User: The target is a type II toxin-antitoxin system RelE/ParE family toxin from the Terrabacteria group, and the binder is a nanobody.
Target sequence: MRYRIRFTAEAQREGNRLPGHVRQRILRLVEGQAADPYPTEAVELRDCPGFHRIRVDRRRLVYFVDEDAGIVWIIRTGLKHGPEFYQDLPSPG
Starting nanobody, the first parent: EVQLVESGGGLVQAGESLRLSCAASGSTIMFYDMGWYRQPPGKQREGVAAIDVLSDTEYAESVKGRFAISKANAKNTVYLQMNSLRPEDTAVYYCKVENPARDYWGQGTQVTVSS

Co-folded model of the target and the binder:
Amino acid sequence: MRYRIRFTAEAQREGNRLPGHVRQRILRLVEGQAADPYPTEAVELRDCPGFHRIRVDRRRLVYFVDEDAGIVWIIRTGLKHGPEFYQDLPSPG
Amino acid sequence: EVQLVESGGGLVQAGESLRLSCAASGSTIMFYDMGWYRQPPGKQREGVAAIDVLSDTEYAESVKGRFAISKANAKNTVYLQMNSLRPEDTAVYYCKVENPARDYWGQGTQVTVSS
Repeated sequence: MRYRIRFTAEAQREGNRLPGHVRQRILRLVEGQAADPYPTEAVELRDCPGFHRIRVDRRRLVYFVDEDAGIVWIIRTGLKHGPEFYQDLPSPG
Repeated sequence: EVQLVESGGGLVQAGESLRLSCAASGSTIMFYDMGWYRQPPGKQREGVAAIDVLSDTEYAESVKGRFAISKANAKNTVYLQMNSLRPEDTAVYYCKVENPARDYWGQGTQVTVSS
């Protein structure tokens, strides 16, 4: 089963500002999510049900899986400065 | 901000091929979805081809099998290979970043296909 991957506008901007080697690591992670959106390193966010994150150094790949549509929404790809990074996460779609 | 510059347009005979390029600057386009659009004379701009972050593609029905979009992240460039051109493909072709928050369009390149 293959999921479609979509990036929010914010995730695109954040991601495209990352160093090249970090961008490559994120791309590889996202490619794997098309087959399995729940790798063992993913953690569901306590205060945002349905949202998950994967650590990439000091950055966070935050995503939401719409199982009905078969879409993995990449919400954030940015540097985490503090807990406010997860606040006001947009609902996909 | 990203700037897009299209090139490769021109005048060709029906049945010939052209390759359009869209060079991006100001930002990498690795995590952007990208598209090609065209505006035929006297008509509204219409979608032609799109490519997502994972290089999955979509095409307008009128160009399937003849056109191929690609994205070269290392060159920060999107391409449109146009084969078996027809007079109805005559249009100004535009490259676009598919970003719902803000439109990033190129200036366009003219493609004219004579019979």
Structures and outcomes alike are computed here, not measured. Residues are numbered sequentially along each chain, not by an antibody scheme. The first change is N99->S, in CDR3. How does it fare?

Model: The S99 variant is expected to be a stronger binder than the parent. N99 only grazes the target's A9 and Q12, whereas S99 forms a hydrogen bond with Q12. Nearby, the binder's S27 gains a hydrogen bond to the target's N16, and P100 now rests against T8. A likely reason is that the small, polar serine suits the space beside Q12 better than the longer asparagine. S99 is carried forward into the parent.

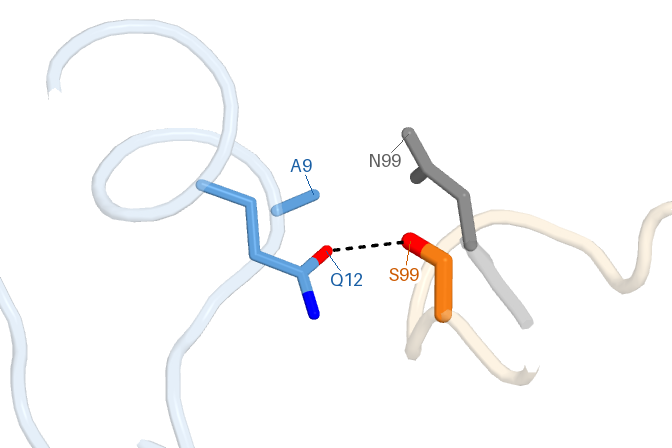
N99->S beside the target's A9 and Q12, with the old side chain in gray, the new one in orange and the target's residues in blue. In every panel, a dashed line is a polar contact in that particular model; a bond that most other predictions lack is treated as absent in the text.

User: Next is D52->T, in CDR2. What does losing that acid do?

Model: Very little: the T52 variant is predicted to bind about as tightly as the parent. D52 sits at the edge of the interface, in slight contact with the target's R4, and T52 touches R4 just as lightly. The binder's L54 does lose its contact with V30, with no clear effect on the prediction. D52 probably isn't close enough to R4 for its negative charge to count for much. The parent keeps D52.

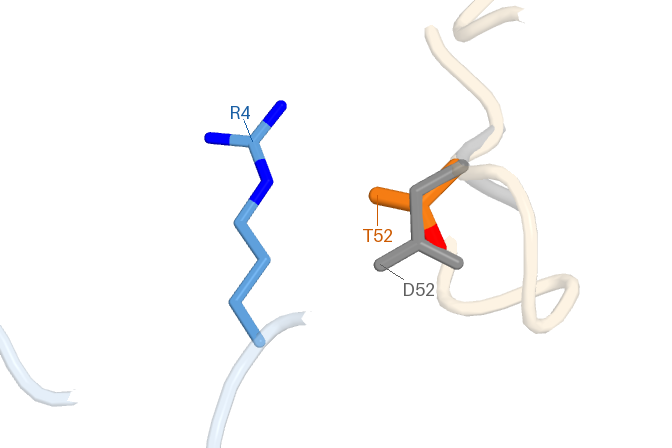
D52->T, shown with the target's R4.

User: What about L54->N, also in CDR2?

Model: The N54 variant is a far poorer predicted binder. In the parent, L54 lies against the target's I5, V30 and E31, where a strand and a helix offer a largely greasy surface. With N54, the model no longer settles on a reliable arrangement, so there are no new contacts to compare. The likely problem is a polar side chain where an oily one is wanted. L54 stays.

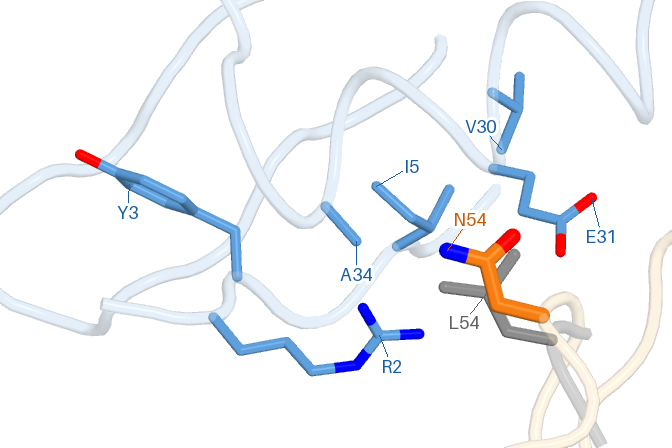
L54->N, with the target's R2, Y3, I5, V30, E31 and A34.

User: And L54->K? It's long, and the target's E31 is close by.

Model: The modelled interface deteriorates sharply. L54 touches I5, V30 and E31, and a lysine might be hoped to pair with the acidic E31. Instead, the K54 variant has no dependable predicted placement, so no such pairing can be claimed. The inference is that a charged chain is poorly suited to the greasy contact with I5 and V30. The parent is unchanged.

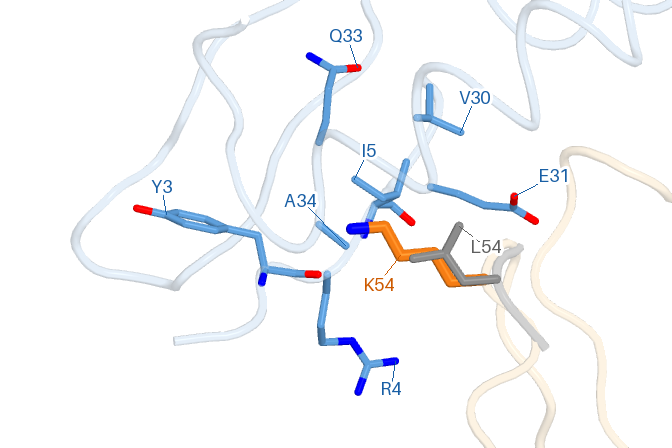
L54->K laid onto the parent's pose, with the target's Y3, R4, I5, V30, E31, Q33 and A34.

User: Moving to CDR1, how does F31->L do?

Model: The L31 variant is expected to be a weaker binder, by a plain margin. F31 nestles among the target's F7, G15, R23 and I26, while its backbone hydrogen-bonds to Q12. L31 keeps that backbone bond and still meets F7, G15 and R23, but it gives up I26, and the binder's L54 loses V30. Leucine is greasy too, so the missing aromatic ring, with its broad flat surface, is the probable cause. F31 stays.

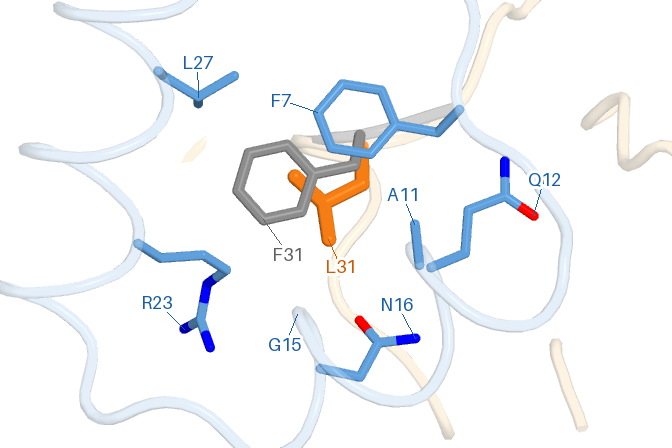
F31->L, with the target's F7, A11, Q12, G15, N16, R23 and L27.

User: Now M34->A, at the end of CDR1. What does trimming that side chain do?

Model: The A34 variant is predicted to bind more tightly than the parent. Neither M34 nor A34 has a lasting contact with the target, and the one nearby difference is a loss: the backbone hydrogen bond from the binder's T28 to N16. The contacts therefore don't explain the gain. An effect within the nanobody itself is possible, but nothing here shows it. A34 joins S99 in the parent.

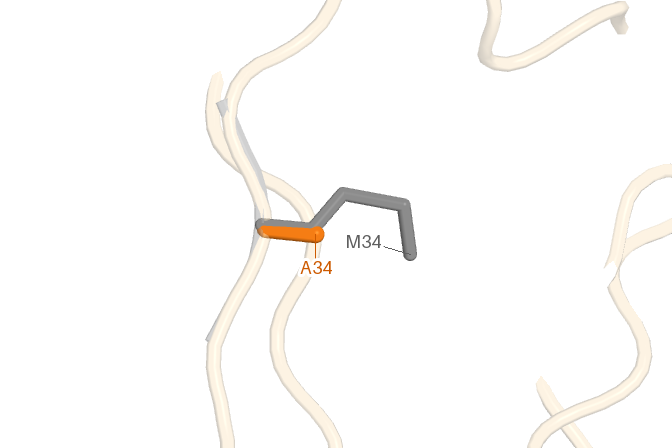
M34->A, with no target residue close enough to be drawn.

User: With S99 in the parent, what does S99->T do? It keeps the hydroxyl.

Model: The T99 variant is expected to be a much weaker binder. S99 hydrogen-bonds to the target's Q12; with T99, the model finds no pose it can trust, so that bond can't be counted on. Since threonine is a serine with an extra methyl group, a shortage of room is the simplest inference, and it agrees with S99 being favored over the bulkier N99. S99 remains.

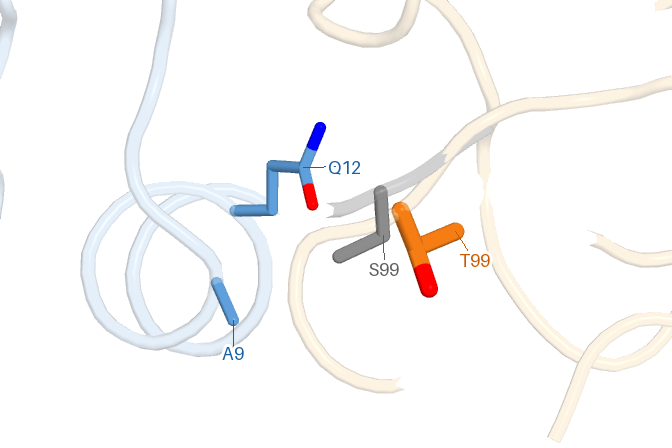
S99->T laid onto the parent's pose, with the target's A9 and Q12.

User: How about F31->Y, which keeps the ring and adds a hydroxyl?

Model: This is a poorer predicted binder, plainly though not drastically. Y31 retains every contact F31 makes, with F7, G15, R23, I26 and the backbone bond to Q12, and its side chain adds a hydrogen bond to the backbone of R23. Around it, the binder's S27 and Y32 both lose hydrogen bonds to N16, while T28 gains one through its backbone. An extra bond evidently isn't enough here; the cost may come from placing a polar hydroxyl in a mostly greasy pocket. The parent keeps F31.

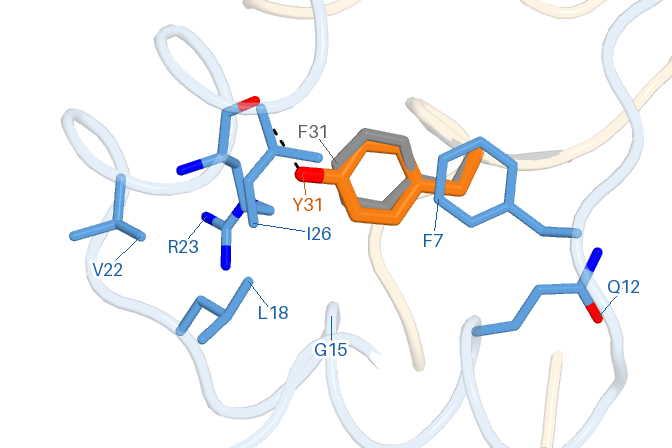
F31->Y, with the target's F7, Q12, G15, L18, V22, R23 and I26.

User: What happens with T28->I, at the start of CDR1?

Model: The modelled interface becomes far worse. T28 rests on the target's N16 and R23, both polar, while I28 has only a passing contact with Q12. The loop's other contacts shift as well: F31 loses its backbone bond to Q12 and its contact with I26, although Y32 reaches F7 and D52 reaches R4. A purely greasy side chain is probably a poor match for N16 and R23. T28 stays.

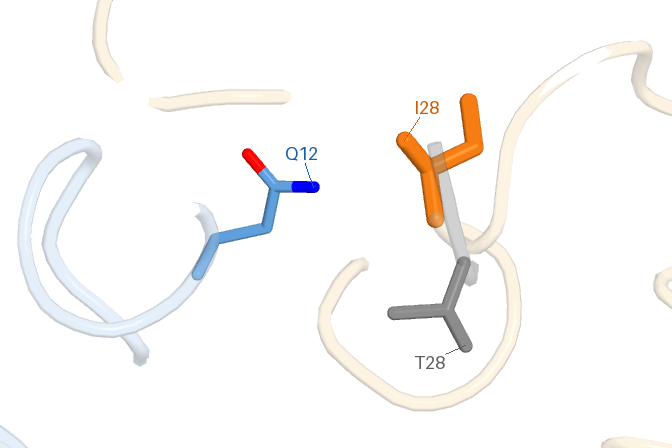
T28->I, with the old binder laid onto the new pose, beside the target's Q12.

User: F31->L comes up again, now in a parent that carries A34. Same question.

Model: L31 is again predicted to bind more weakly, and this time the drop is large. As before, the contact with I26 disappears while F7, G15, R23 and the backbone bond to Q12 remain. The binder's S27 also loses its hydrogen bond to N16. The same inference holds: leucine is oily enough but can't replace the aromatic ring. The parent is unchanged.

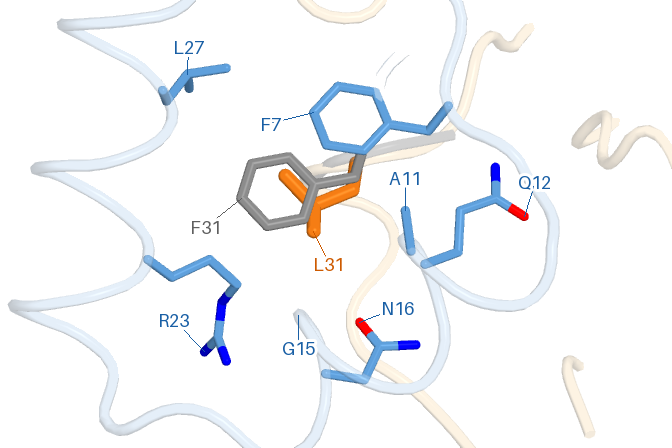
F31->L in the parent with A34, with the target's F7, A11, Q12, G15, N16, R23 and L27.

User: And Y32->A, right next door?

Model: The A32 variant is a far poorer predicted binder. Y32 lies against the target's Q12 and hydrogen-bonds to N16; A32 has no lasting contact with the target at all. The damage spreads, as both F31's backbone and S99 lose their hydrogen bonds to Q12. Alanine offers neither the ring nor the hydroxyl, which likely leaves this polar patch without a partner. Y32 stays.

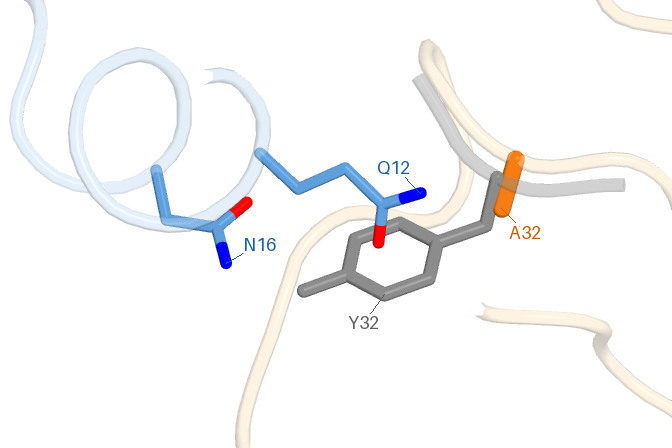
Y32->A, with the target's Q12 and N16.

User: Back in CDR3, what does S99->K do?

Model: It is expected to weaken binding severely. The hydrogen bond between S99 and the target's Q12 has no reliable replacement, because the K99 variant has no well-defined predicted pose. Lysine is long and charged, so it probably doesn't fit where a small side chain does. S99 is kept.

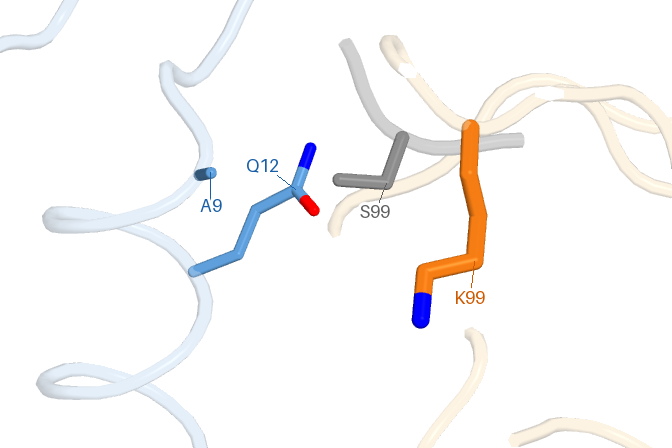
S99->K laid onto the parent's pose, with the target's A9 and Q12.

User: Two positions along, how does A101->P fare?

Model: The modelled interface improves. A101 has only a slight contact with the target's A9, and P101 has no steady contact of its own. The gains are elsewhere: the binder's E98 forms a salt bridge with R6 and a backbone hydrogen bond to Q12, and T28's backbone bonds to N16, while P100 loses T8. Proline is stiffer than alanine, so it may hold CDR3 in a shape that favors E98, though that is only an inference. P101 joins A34 and S99 in the parent.

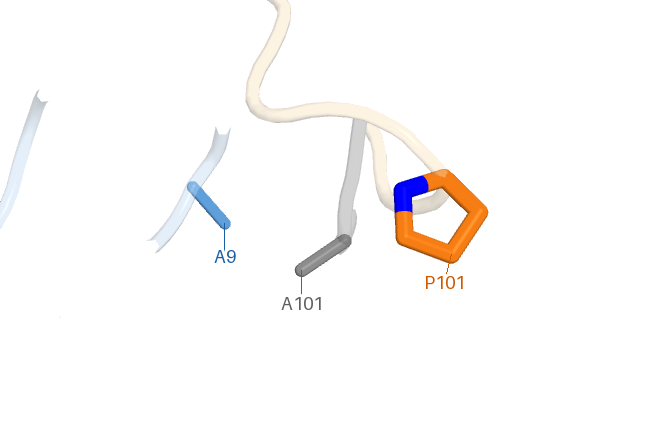
A101->P, with the target's A9.

User: What about L54->I, a change of shape only?

Model: There is no real difference: the I54 variant is predicted to bind about as well as the parent. I54 meets the same three target residues as L54, namely I5, V30 and E31. The two side chains are equally greasy and similar in size, which probably explains the tie. The parent keeps L54.

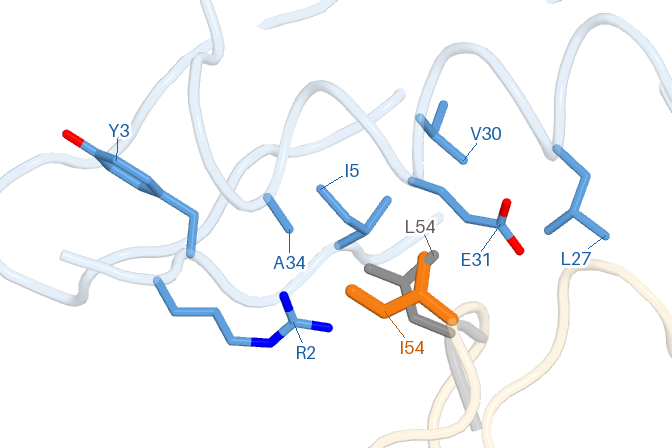
L54->I, with the target's R2, Y3, I5, L27, V30, E31 and A34.

User: And L54->Q, which is polar but uncharged?

Model: Q54 is a much poorer predicted binder. Here the model does show new contacts: the side chain hydrogen-bonds to the backbone of the target's Y3 and I5 and lies against R4 and I5. It gives up V30 and E31, however, and the binder's Y32 loses its bond to N16. The new hydrogen bonds apparently don't repay the lost greasy contact. L54 stays.

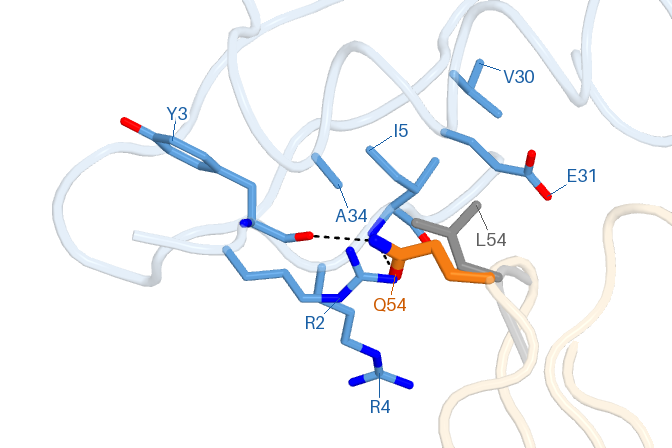
L54->Q, with the target's R2, Y3, R4, I5, V30, E31 and A34.

User: F31->Y returns, now with P101 in the parent. Does the answer change?

Model: No, Y31 is still expected to be a plainly weaker binder. It repeats F31's contacts and again adds a side-chain hydrogen bond to the backbone of R23. Meanwhile, the binder's Y32 loses its bond to N16 and L54 loses V30. A hydroxyl among greasy neighbors remains the likeliest cost. F31 is retained.

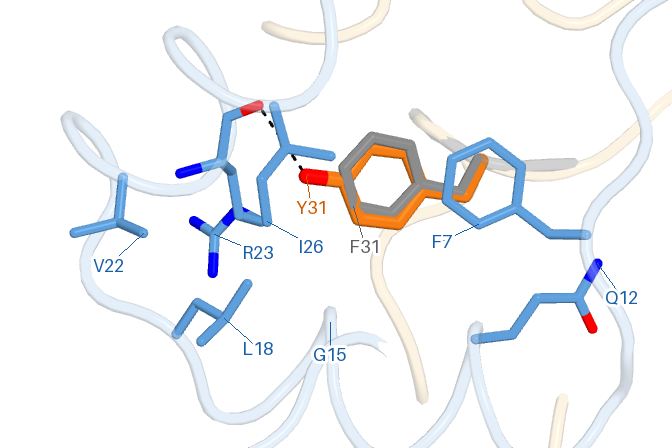
F31->Y in the parent with P101, with the target's F7, Q12, G15, L18, V22, R23 and I26.

User: How does L54->E do?

Model: The modelled interface suffers badly. L54's contacts with I5, V30 and E31 give way to a variant with no trustworthy pose. A negative charge is an unlikely partner for I5 and V30, and the target's own acidic E31 would tend to repel it. The parent still has L54.

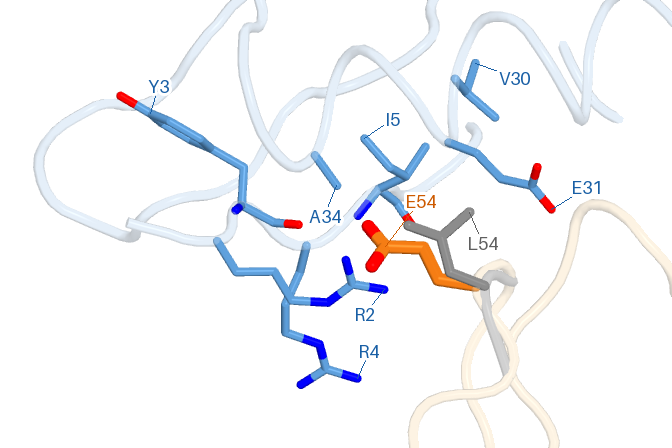
L54->E laid onto the parent's pose, with the target's R2, Y3, R4, I5, V30, E31 and A34.

User: Beside it, what does V53->L do?

Model: The L53 variant is predicted to bind more weakly, by a plain margin. V53 touches the target's F7; L53 touches F7 and also I5, yet the binder's L54 loses V30. The larger side chain may be crowding its neighbor, so that one greasy contact is gained at another's expense. V53 stays.

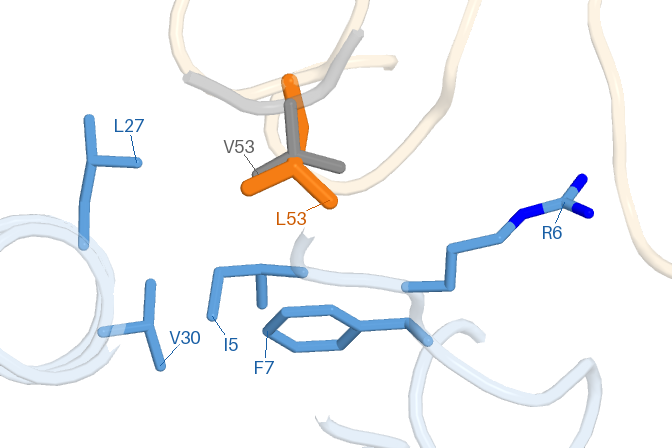
V53->L, with the target's I5, R6, F7, L27 and V30.

User: And F31->K?

Model: K31 is expected to be a far weaker binder. F31's contacts with F7, G15, R23 and I26, and its backbone bond to Q12, are replaced by no pose the model can support. Lysine has no aromatic ring, and its positive charge sits poorly with greasy residues and with the target's positively charged R23. The parent is unchanged.

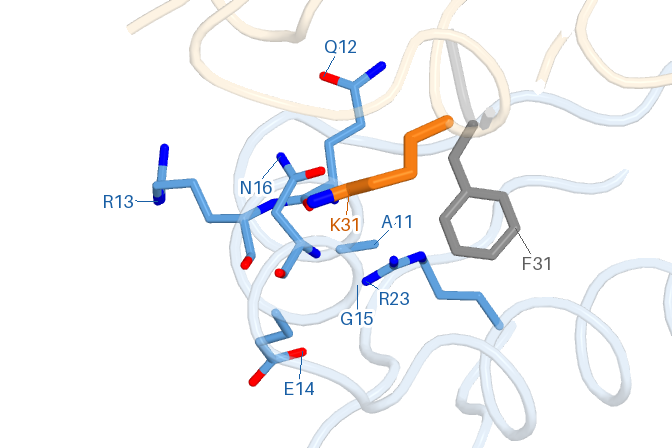
F31->K laid onto the parent's pose, with the target's A11, Q12, R13, E14, G15, N16 and R23.

User: Which design is best overall, and what does this target want from a binder?

Model: The best is the parent carrying N99->S, M34->A and A101->P, and it is predicted to bind far more tightly than the starting nanobody.
Final design: EVQLVESGGGLVQAGESLRLSCAASGSTIMFYDAGWYRQPPGKQREGVAAIDVLSDTEYAESVKGRFAISKANAKNTVYLQMNSLRPEDTAVYYCKVESPPRDYWGQGTQVTVSS

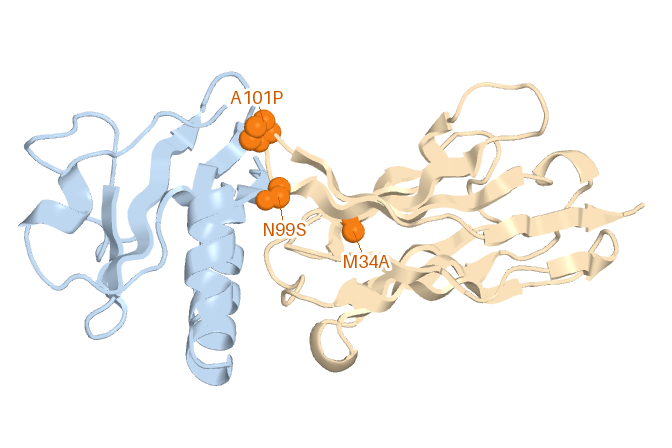
The whole final complex, with the target in pale blue, the binder in pale orange and the side chains that differ from the start as orange spheres.

The predictions favor a greasy center with polar contacts around it. Position 31 wants phenylalanine, against the target's F7, G15, R23 and I26: leucine lacks the ring, tyrosine adds an unhelpful hydroxyl, and lysine fares much worse. Position 54 wants a greasy, branched side chain against I5 and V30. Leucine and isoleucine are about equal there, while asparagine, glutamine, lysine and glutamate all fail badly. At position 53, valine is favored over leucine, so more bulk isn't automatically better.

Around Q12 and N16, the predictions favor Y32 over alanine and a small serine at 99; asparagine, threonine and lysine all do worse there. T28 suits the polar N16 and R23 better than isoleucine does.

The target also presents a row of arginines. In the final model, the binder's D56 pairs with R2, D33 with R4 and R6, and E98 with R6. Keeping these acids seems sensible, but none of them was varied, so their importance is untested. D52, by contrast, tolerates threonine.

A34 and P101 are favored although neither touches the target steadily, so the reasons for their gains remain uncertain. What to avoid is clearer: polar or charged side chains at 54, anything but phenylalanine among those tried at 31, and bulk at 99.